Designing an antibody Fv against a Priestia AbrB/MazE/SpoVT family protein

The target was an AbrB/MazE/SpoVT family DNA-binding domain-containing protein from Priestia.

Target sequence: MKSTGIECVIREGGRVVIPSKLRSILAIRNKDILEIKKEHETIFLTKHDFVSVSIQEGYWYNPVDSKGRIVIPEDIRIQLNINNRDVLLVYMEDEFLVLKKQVE

Starting heavy and light chains, each numbered sequentially: VH: EVQLVQSGAEVKKPGESLKISCKGSGYTSHLYFVGWVRQMPGKGLEWMGIIFIETENKRYSPSFQGQVTISADKSITTAYLQWSSLKASDTAMYYCARIDLNPRRFFEYWGQGTLVTVSS VL: DIVMTQTPLSSPVTLGQPASISCRSSQSLLTKYGTNELSWLQQRPGQPPRLLIYKASKRFSGVPDRFSGSGAGTDFTLKISRVEAEDVGVYYCMQEAYNPVTFGGGTKVEIK

Co-folded model of the target and the binder:
């Protein structure tokens, strides 16, 4: 898992902007669907490629908007106590964008 | 109760255009897929393609790419299957199927089918 | 495209007796999520298909427990422990692991 040195801020409605550099690396475009999963204190995002129509238990699916934003699901925000203006540290692992709430 | 209501049976001539519909009811979310399935008379099932209603992102089975158009109008929760020029070989029953993107439960419904008959 | 091979093509069964339907895929259906993306559909005469089993072994809501699915990888089985008159119809396996979605050729279950 590589640190990007990038931070994201949770905005109104649970929105975060995925920086354009990371979107380019991960080939994430407007209207793409991301798969979102929480494991312990960590949020994993990856592009859903429409290869499978199957839905996986424990995953959320949200589209990327025209401003490169994705909504972090309310269930996850509640579980991790993530509030408006909280900071998330951004990491990368293979095809995953990985977010961790900044401690302290 | 979730229901998928497809448009009525069609009798057409080769070369005519056609647009059939699959309207969902009983749900307010646009986070679902609609797939289209062809069943030729006396034959099995064939997957034609899929659309994600919220974004209208779509993907076709290779054998149907360029043969049909899949579209949606999320404001009325309706998916469409459309031919610009029908062939006699398009005679079949067409089903829509809905798959919701709900992490708390898996959910799949099928429409009643639309019989399309194409004859000269 | 993944080829799905069903056997038998026809399964005449005495009422109350078990039926077993086999489905083999040309590639493993085990995904990176650790799930086997294989579903079983039932199509009664004159009706649309309906989902019975998903992810190889999970019964869909409202499906009687006499239906069970098993298998992994490339080999899957649908079992009906005691066939009832309402179980007459054609059964299809369907893989959802790879695009395009593909179906088995179908197995007709009928009472003899």
């Amino acid at each position: 898992m590589k640190s990007t040195g990038i931070e994201c801020v949770i905005r109104e409605g649970g929105r975060v902007v995925i920086p354009s550099k990371l979107r380019s690396i991960l080939a994430i475009r407007n209207k793409d669907i991301l798969e979102i999963k929480k494991e312990h204190e960590t949020i994993f995002l990856t592009k859903h490629d429409f290869v499978s129509v199957s839905i996986q238990e424990g995953y959320w699916y949200n589209p990327v908007d025209s401003k490169g934003r994705i909504v972090i699901p309310e269930d996850i925000r509640i579980q991790l106590n993530i509030n408006n203006r909280d900071v998330l540290l951004v990491y990368m692992e293979d095809e995953f964008l990985v977010l961790k709430k900044q401690v302290e | 109760e979730v229901q998928l209501v497809q448009s009525g049976a069609e009798v057409k001539k080769p070369g005519e255009s056609l647009k059939i519909s699959c309207k969902g009811s009983g749900y307010t979310s646009h986070l679902y897929f609609v797939g289209w399935v062809r069943q030729m008379p006396g034959k099995g099932l064939e997957w034609m393609g899929i659309i994600f209603i919220e974004t209208e992102n779509k993907r076709y089975s290779p054998s149907f790419q360029g043969q049909v158009t899949i579209s949606a109008d999320k404001s009325i929760t309706t998916a469409y299957l459309q031919w610009s020029s029908l062939k006699a070989s398009d005679t079949a029953m067409y089903y829509c199927a809905r798959i919701d993107l709900n992490p708390r439960r898996f959910f799949e419904y099928w429409g009643q089918g639309t019989l399309v008959t194409v004859s000269s | 495209d993944i080829v799905m091979t069903q056997t038998p093509l026809s399964s005449p069964v005495t009422l109350g007796q078990p039926a077993s339907i086999s489905c083999r895929s040309s590639q493993s259906l085990l995904t990176k999520y650790g799930t086997n993306e294989l579903s079983w559909l039932q199509q009664r005469p004159g009706q649309p298909p309906r989902l019975l089993i998903y992810k190889a072994s999970k019964r869909f809501s409202g499906v009687p427990d006499r239906f069970s699915g098993s298998g992994a990888g490339t080999d899957f089985t649908l079992k009906i422990s005691r066939v009832e008159a309402e179980d007459v119809g054609v059964y299809y396996c369907m893989q959802e692991a790879y695009n395009p979605v593909t179906f088995g050729g179908g197995t007709k279950v009928e009472i003899k």

All structures and binding outcomes described here were predicted by computation, and none came from an assay.

1. The first step changed F to W at heavy position 33 and A to F at light position 97. Heavy F33 had rested against target F50, while light A97 had only grazed target S52. Predicted binding was much weaker, and the starting design remained the parent sequence. The variant could not be placed reliably on the target. Both mutations added bulk, so crowding was a plausible cause, though neither could be blamed individually.

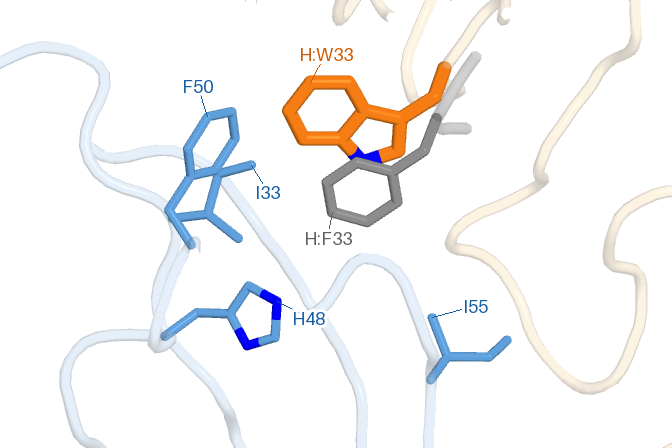
F to W at heavy position 33, with the old side chain in gray, the new one in orange, and target I33, H48, F50 and I55 in blue. Each close-up shows one of several predicted models, with close polar atoms joined by dashes; the text counts only contacts that most of the models share.

2. The mutation K to L at heavy position 58 replaced a CDR-H2 residue that had made marginal contact with target F50. Predicted binding was essentially unchanged, and the parent sequence was kept. The leucine found no lasting partner. Elsewhere, heavy F106 met target I55 and light E96 met target S54, while light N99 left target V51. The lysine's charge appeared to matter little.

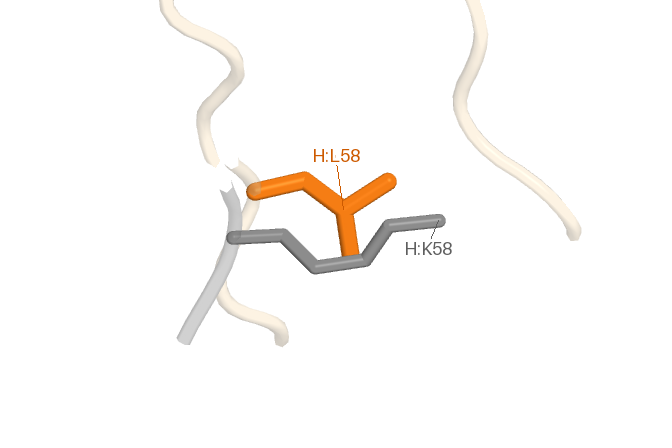
K to L at heavy position 58, with no target residue near enough to be shown.

3. This step combined K to R at light position 55 with V to I at light position 101. The lysine had hydrogen-bonded to the backbone of target I55, and the valine had touched target V53. The calculation disfavored the pair, which was dropped. Arginine kept the backbone bond, lay against target Q56 and formed a salt bridge with target E57, while isoleucine still touched target V53. These contacts did not explain the loss.

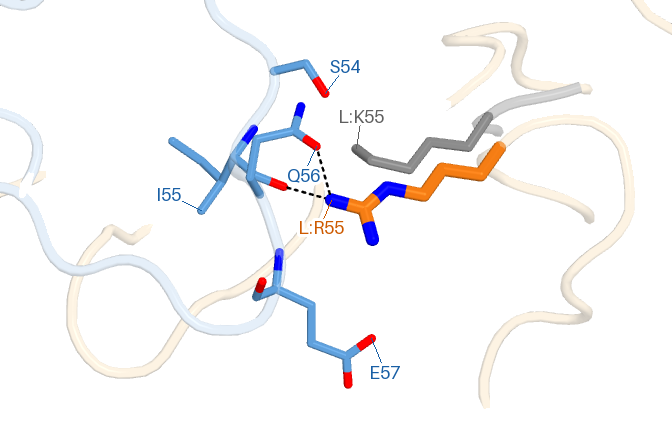
K to R at light position 55, beside target S54, I55, Q56 and E57.

4. Next came R to N at heavy position 59 and K to F at light position 55. The arginine had leaned on target F50, and the lysine had bonded to the target I55 backbone. Predicted binding was reduced, so neither mutation was retained. Asparagine still reached target F50. Phenylalanine lay against target Q56 and E57, but its ring could not donate the hydrogen bond. That loss may have contributed, as may the shorter heavy side chain.

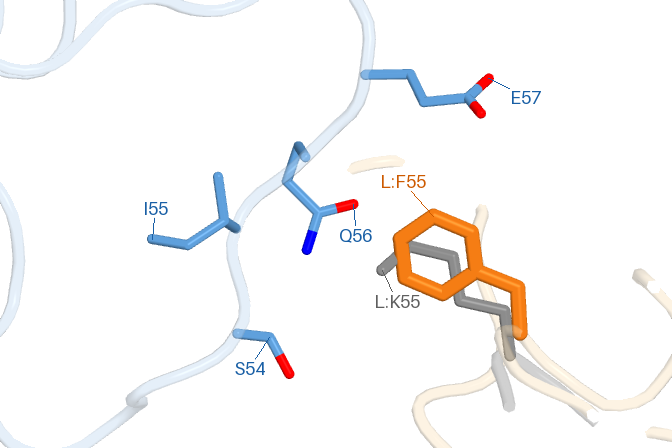
K to F at light position 55, with the target stretch from S54 to E57.

5. In CDR-L3, N to L at light position 99 replaced a residue that had touched target V51. The mutation was expected to enhance affinity and entered the parent sequence. Light L99 nestled against target F50 and V53, and its backbone hydrogen-bonded to that of target V51. Heavy P103 gained a backbone bond with target G58 and heavy F33 reached target I55, although heavy F52 left target F50. Leucine probably suited this nonpolar stretch better than an amide did, and may have helped align the backbones.

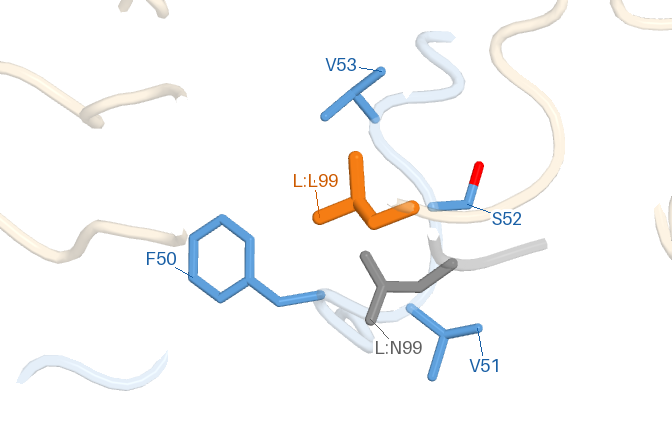
N to L at light position 99, alongside target F50, V51, S52 and V53.

6. The mutation F to Y at heavy position 106 added a hydroxyl to a CDR-H3 residue whose backbone had hydrogen-bonded to target E57. The calculation showed no clear preference, and the parent sequence stood. Tyrosine only brushed target I55, and heavy I99 lost its contact with that residue. The hydroxyl apparently found nothing useful to bond with.

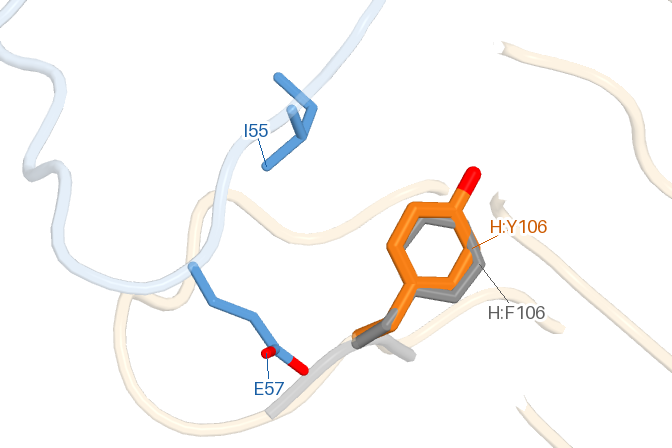
F to Y at heavy position 106, near target I55 and E57.

7. This step changed Y to S at light position 33, in CDR-L1. The tyrosine had hydrogen-bonded to target E35 and lain against target E35, Q56 and Y59. Predicted binding was sharply reduced, and tyrosine was kept. No dependable model of the complex emerged. Serine retained a hydroxyl but probably lacked the reach to deliver it to the glutamate, and it offered no ring to cover the surrounding surface.

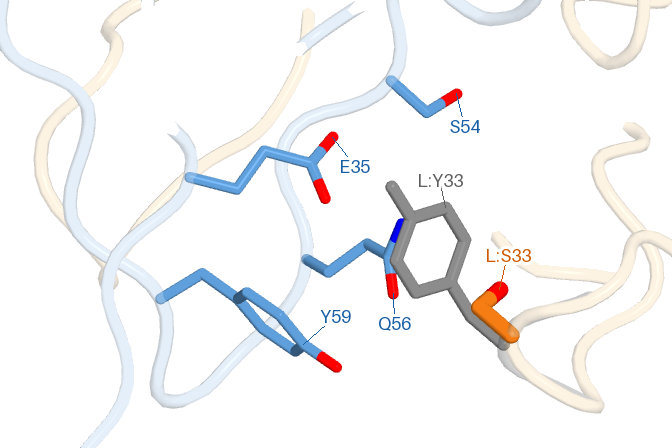
Y to S at light position 33, among target E35, S54, Q56 and Y59.

8. The mutation N to L at heavy position 57 removed an amide that had hydrogen-bonded to the backbone of target K31; the residue had also touched target F50. Predicted binding stayed about the same, and the parent sequence was left alone. Leucine kept the target F50 contact without the bond, and heavy I99 parted from target I55. Nonpolar contact may have roughly offset the missing bond.

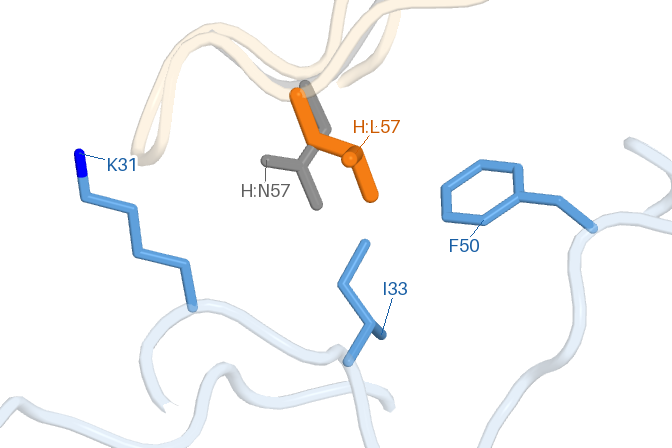
N to L at heavy position 57, with target K31, I33 and F50.

9. In CDR-H3, R to H at heavy position 105 replaced a residue that had only skimmed target E57. The calculation neither favored nor disfavored the mutation, and it was not adopted. Histidine made no persistent contact. Heavy I99 lost touch with target I55, light Y33 no longer pressed on target E35, and light Y54 lost a hydrogen bond to target E57. Such shifts evidently could occur at little predicted cost.

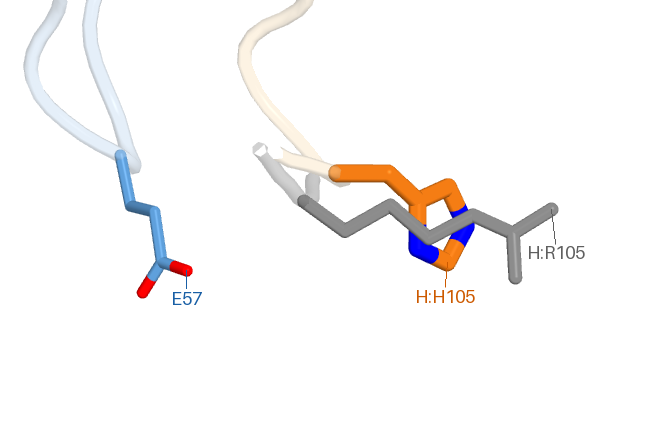
R to H at heavy position 105, shown with target E57.

10. This step paired F to Y at heavy position 33 with R to L at heavy position 105. The phenylalanine had contacted target F50 and I55, whereas the arginine had hardly reached target E57. The pair was expected to reduce affinity and was discarded. Tyrosine hydrogen-bonded to target H48 and kept target F50 but lost target I55. Leucine had no stable partner, and heavy P103 gained contact with target Y59. A hydroxyl may have fitted poorly in the largely nonpolar site, though its effect was not isolated.

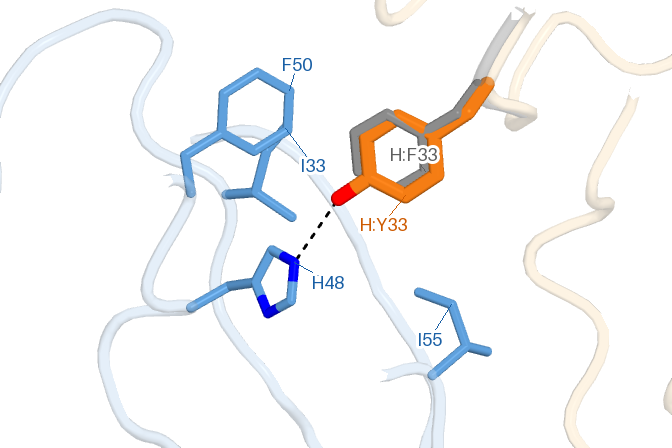
F to Y at heavy position 33, among target I33, H48, F50 and I55.

11. Here N to L at heavy position 57 returned, together with R to Y at heavy position 104. The asparagine had engaged the target K31 backbone and target F50, and the arginine had formed a salt bridge with target D75. Predicted binding was improved, and both mutations joined the parent sequence. Leucine touched target F50 and tyrosine hydrogen-bonded to target D75, while heavy I99 lost target I55 and light Y54 lost its bond to target E57. Since the leucine alone had been neutral in step 8, the tyrosine probably supplied the gain, by itself or in combination. It could partner the aspartate without the cost of stripping water from a charged arginine.

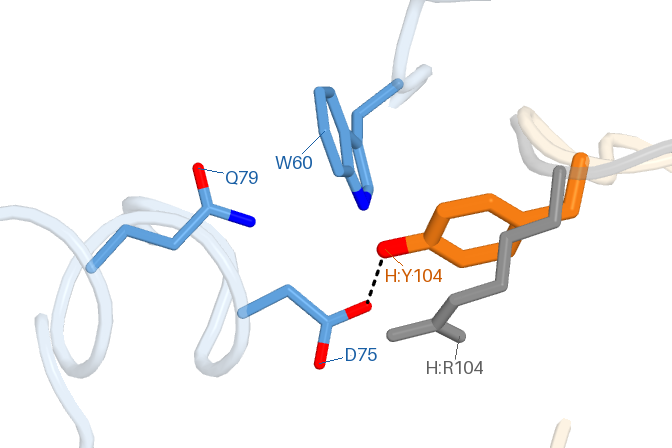
R to Y at heavy position 104, beside target W60, D75 and Q79.

12. Two CDR-L3 mutations followed, E to T at light position 96 and V to W at light position 101. The glutamate had hydrogen-bonded through its backbone to target S52 and rested on target V53, which the valine had only grazed. The calculation strongly disfavored the variant, and it was set aside. Threonine lost hold of the target, while tryptophan met target V53. Heavy I50 lost that same valine, heavy F33 lost target I33, and heavy P103 lost its bond to target G58. The large indole may have displaced its neighbors, or the glutamate may have been needed to seat the loop.

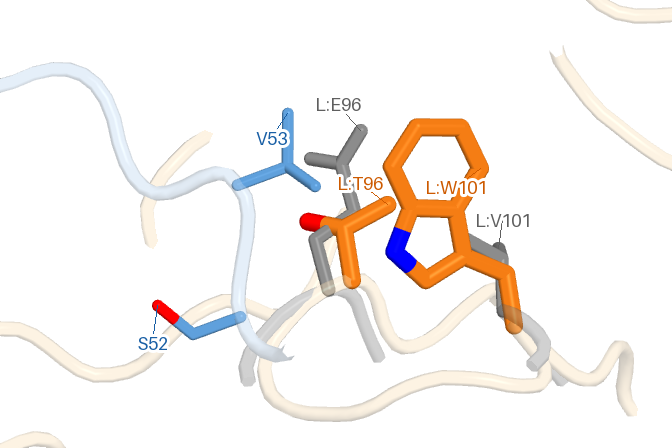
E to T at light position 96 and V to W at light position 101, with target S52 and V53.

13. This step changed R to Y at heavy position 59 and Y to F at heavy position 104. The arginine had lain against target F50, and heavy Y104 had hydrogen-bonded to target D75. Predicted binding was weaker, leaving the parent sequence in place. Heavy Y59 kept the target F50 contact, heavy F104 touched target W60 and D75 without a hydrogen bond, and heavy L31 reached target P63. The result suggested that the hydroxyl at heavy position 104 mattered, although the other mutation could have shared the blame.

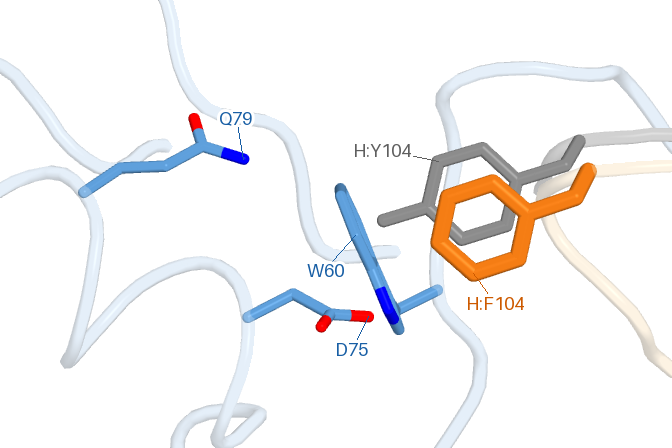
Y to F at heavy position 104, near target W60, D75 and Q79.

14. The next mutations were L to V at heavy position 57 and L to D at heavy position 101. The first leucine had touched target F50, and the second target I55 and Y61. The pair was expected to reduce affinity greatly and was not kept. Valine contacted target K31 and F50. Aspartate stayed against target Y61 and bonded to its backbone but lost target I55, which heavy I99 now reached. Light T35 also lost its bond to target Q56. Placing a charge between hydrophobic side chains was the likeliest penalty, though it was not tested alone.

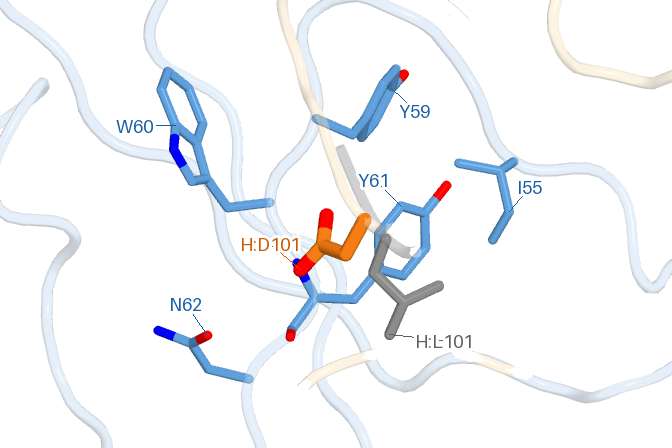
L to D at heavy position 101, among target I55, Y59, W60, Y61 and N62.

15. This step joined E to T at light position 37 with Y to F at light position 98. The glutamate had touched target S54 and hydrogen-bonded to target Q56, and the tyrosine had rested on target V51. Predicted binding was far weaker, and both mutations were dropped. Threonine scarcely reached target Q56, and phenylalanine only brushed target S52 and S54. Light E96 lost its backbone bond to target S52. New contacts, from light K55 to target E57 and light L99 to target F50, did not compensate. Threonine was plausibly too short to sustain the polar network, although the lost hydroxyl of light Y98 may also have counted.

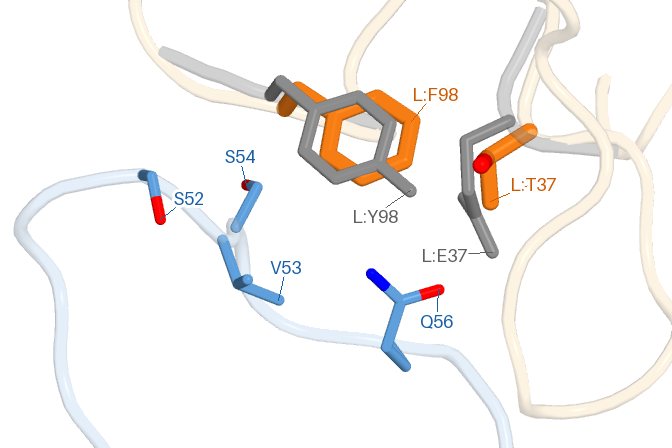
E to T at light position 37 and Y to F at light position 98, with the old binder overlaid on the new pose near target S52, V53, S54 and Q56.

16. The mutations H to D at heavy position 30 and F to K at heavy position 107 altered residues that had made no consistent contact with the target. The calculation favored the pair, and both passed into the parent sequence. Neither new residue engaged the target steadily, but heavy L57 gained contact with target I33. An indirect effect on loop shape or charge distribution was possible. The contacts neither explained the gain nor showed which mutation produced it.

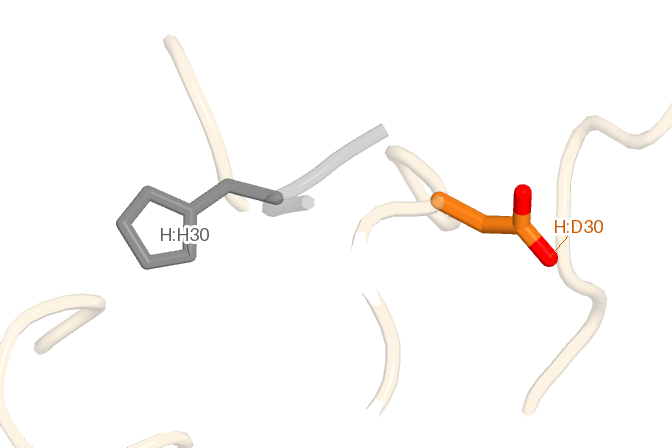
H to D at heavy position 30, with the old binder overlaid on the new pose and no target residue close enough to appear.

17. This step changed E to Q at heavy position 108 and Y to Q at light position 98. The glutamate had lacked a regular target partner, and the tyrosine had touched target V51. Predicted binding was about unchanged, so the parent sequence was retained. Heavy Q108 likewise had no partner, and light Q98 only grazed target V51. The ring thus seemed dispensable, which cast more suspicion on light position 37 in step 15.

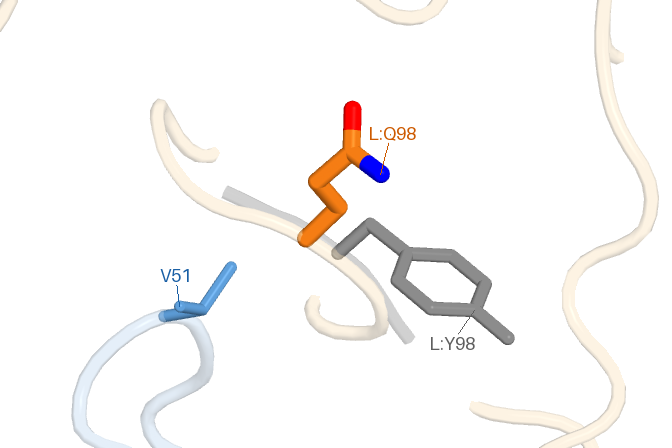
Y to Q at light position 98, next to target V51.

The best design emerged from step 16. It carried N to L at light position 99 and, in the heavy chain, H to D at position 30, N to L at position 57, R to Y at position 104 and F to K at position 107. Its predicted binding was much stronger than that of the starting design, and its interface was modelled with moderate confidence.

Final sequences: VH: EVQLVQSGAEVKKPGESLKISCKGSGYTSDLYFVGWVRQMPGKGLEWMGIIFIETELKRYSPSFQGQVTISADKSITTAYLQWSSLKASDTAMYYCARIDLNPYRFKEYWGQGTLVTVSS VL: DIVMTQTPLSSPVTLGQPASISCRSSQSLLTKYGTNELSWLQQRPGQPPRLLIYKASKRFSGVPDRFSGSGAGTDFTLKISRVEAEDVGVYYCMQEAYLPVTFGGGTKVEIK

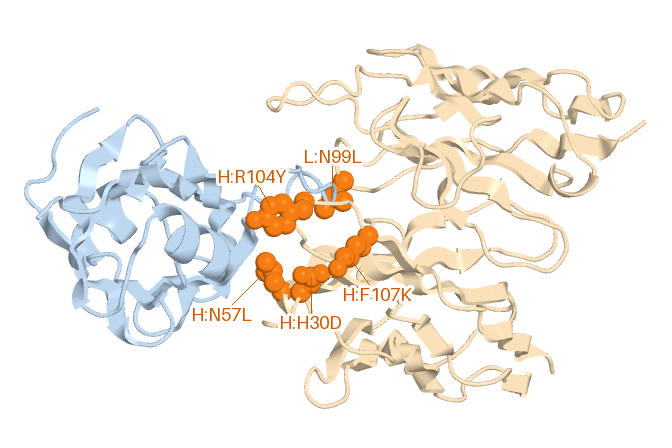
The whole final complex, with the target in pale blue, the binder in pale orange and the side chains that differ from the start as orange spheres.

The predictions favored nonpolar side chains of suitable size over target F50, V51, V53 and I55 and nearby target I33 and Y61. Leucines at light position 99 and heavy positions 57 and 101 served this role, with phenylalanine at heavy position 33. Backbone hydrogen bonds from light E96, light L99 and heavy P103 accompanied that packing. At the target's acidic residues, the predictions favored tyrosine, which offered both a ring and a hydroxyl: light Y33 for target E35 and heavy Y104 for target D75. They also supported keeping light E37 for target Q56, light K55 for the target I55 backbone and heavy R59 against target F50.

The clearest change to avoid was shrinking light Y33. Paired mutations argued, less conclusively, against enlarging heavy F33, light A97 or light V101, shortening light E37 or E96, and putting a negative charge at heavy position 101. Overall, the predictions favored preserving the hydrophobic fit and its neighboring hydrogen bonds over adding a new polar contact at their expense.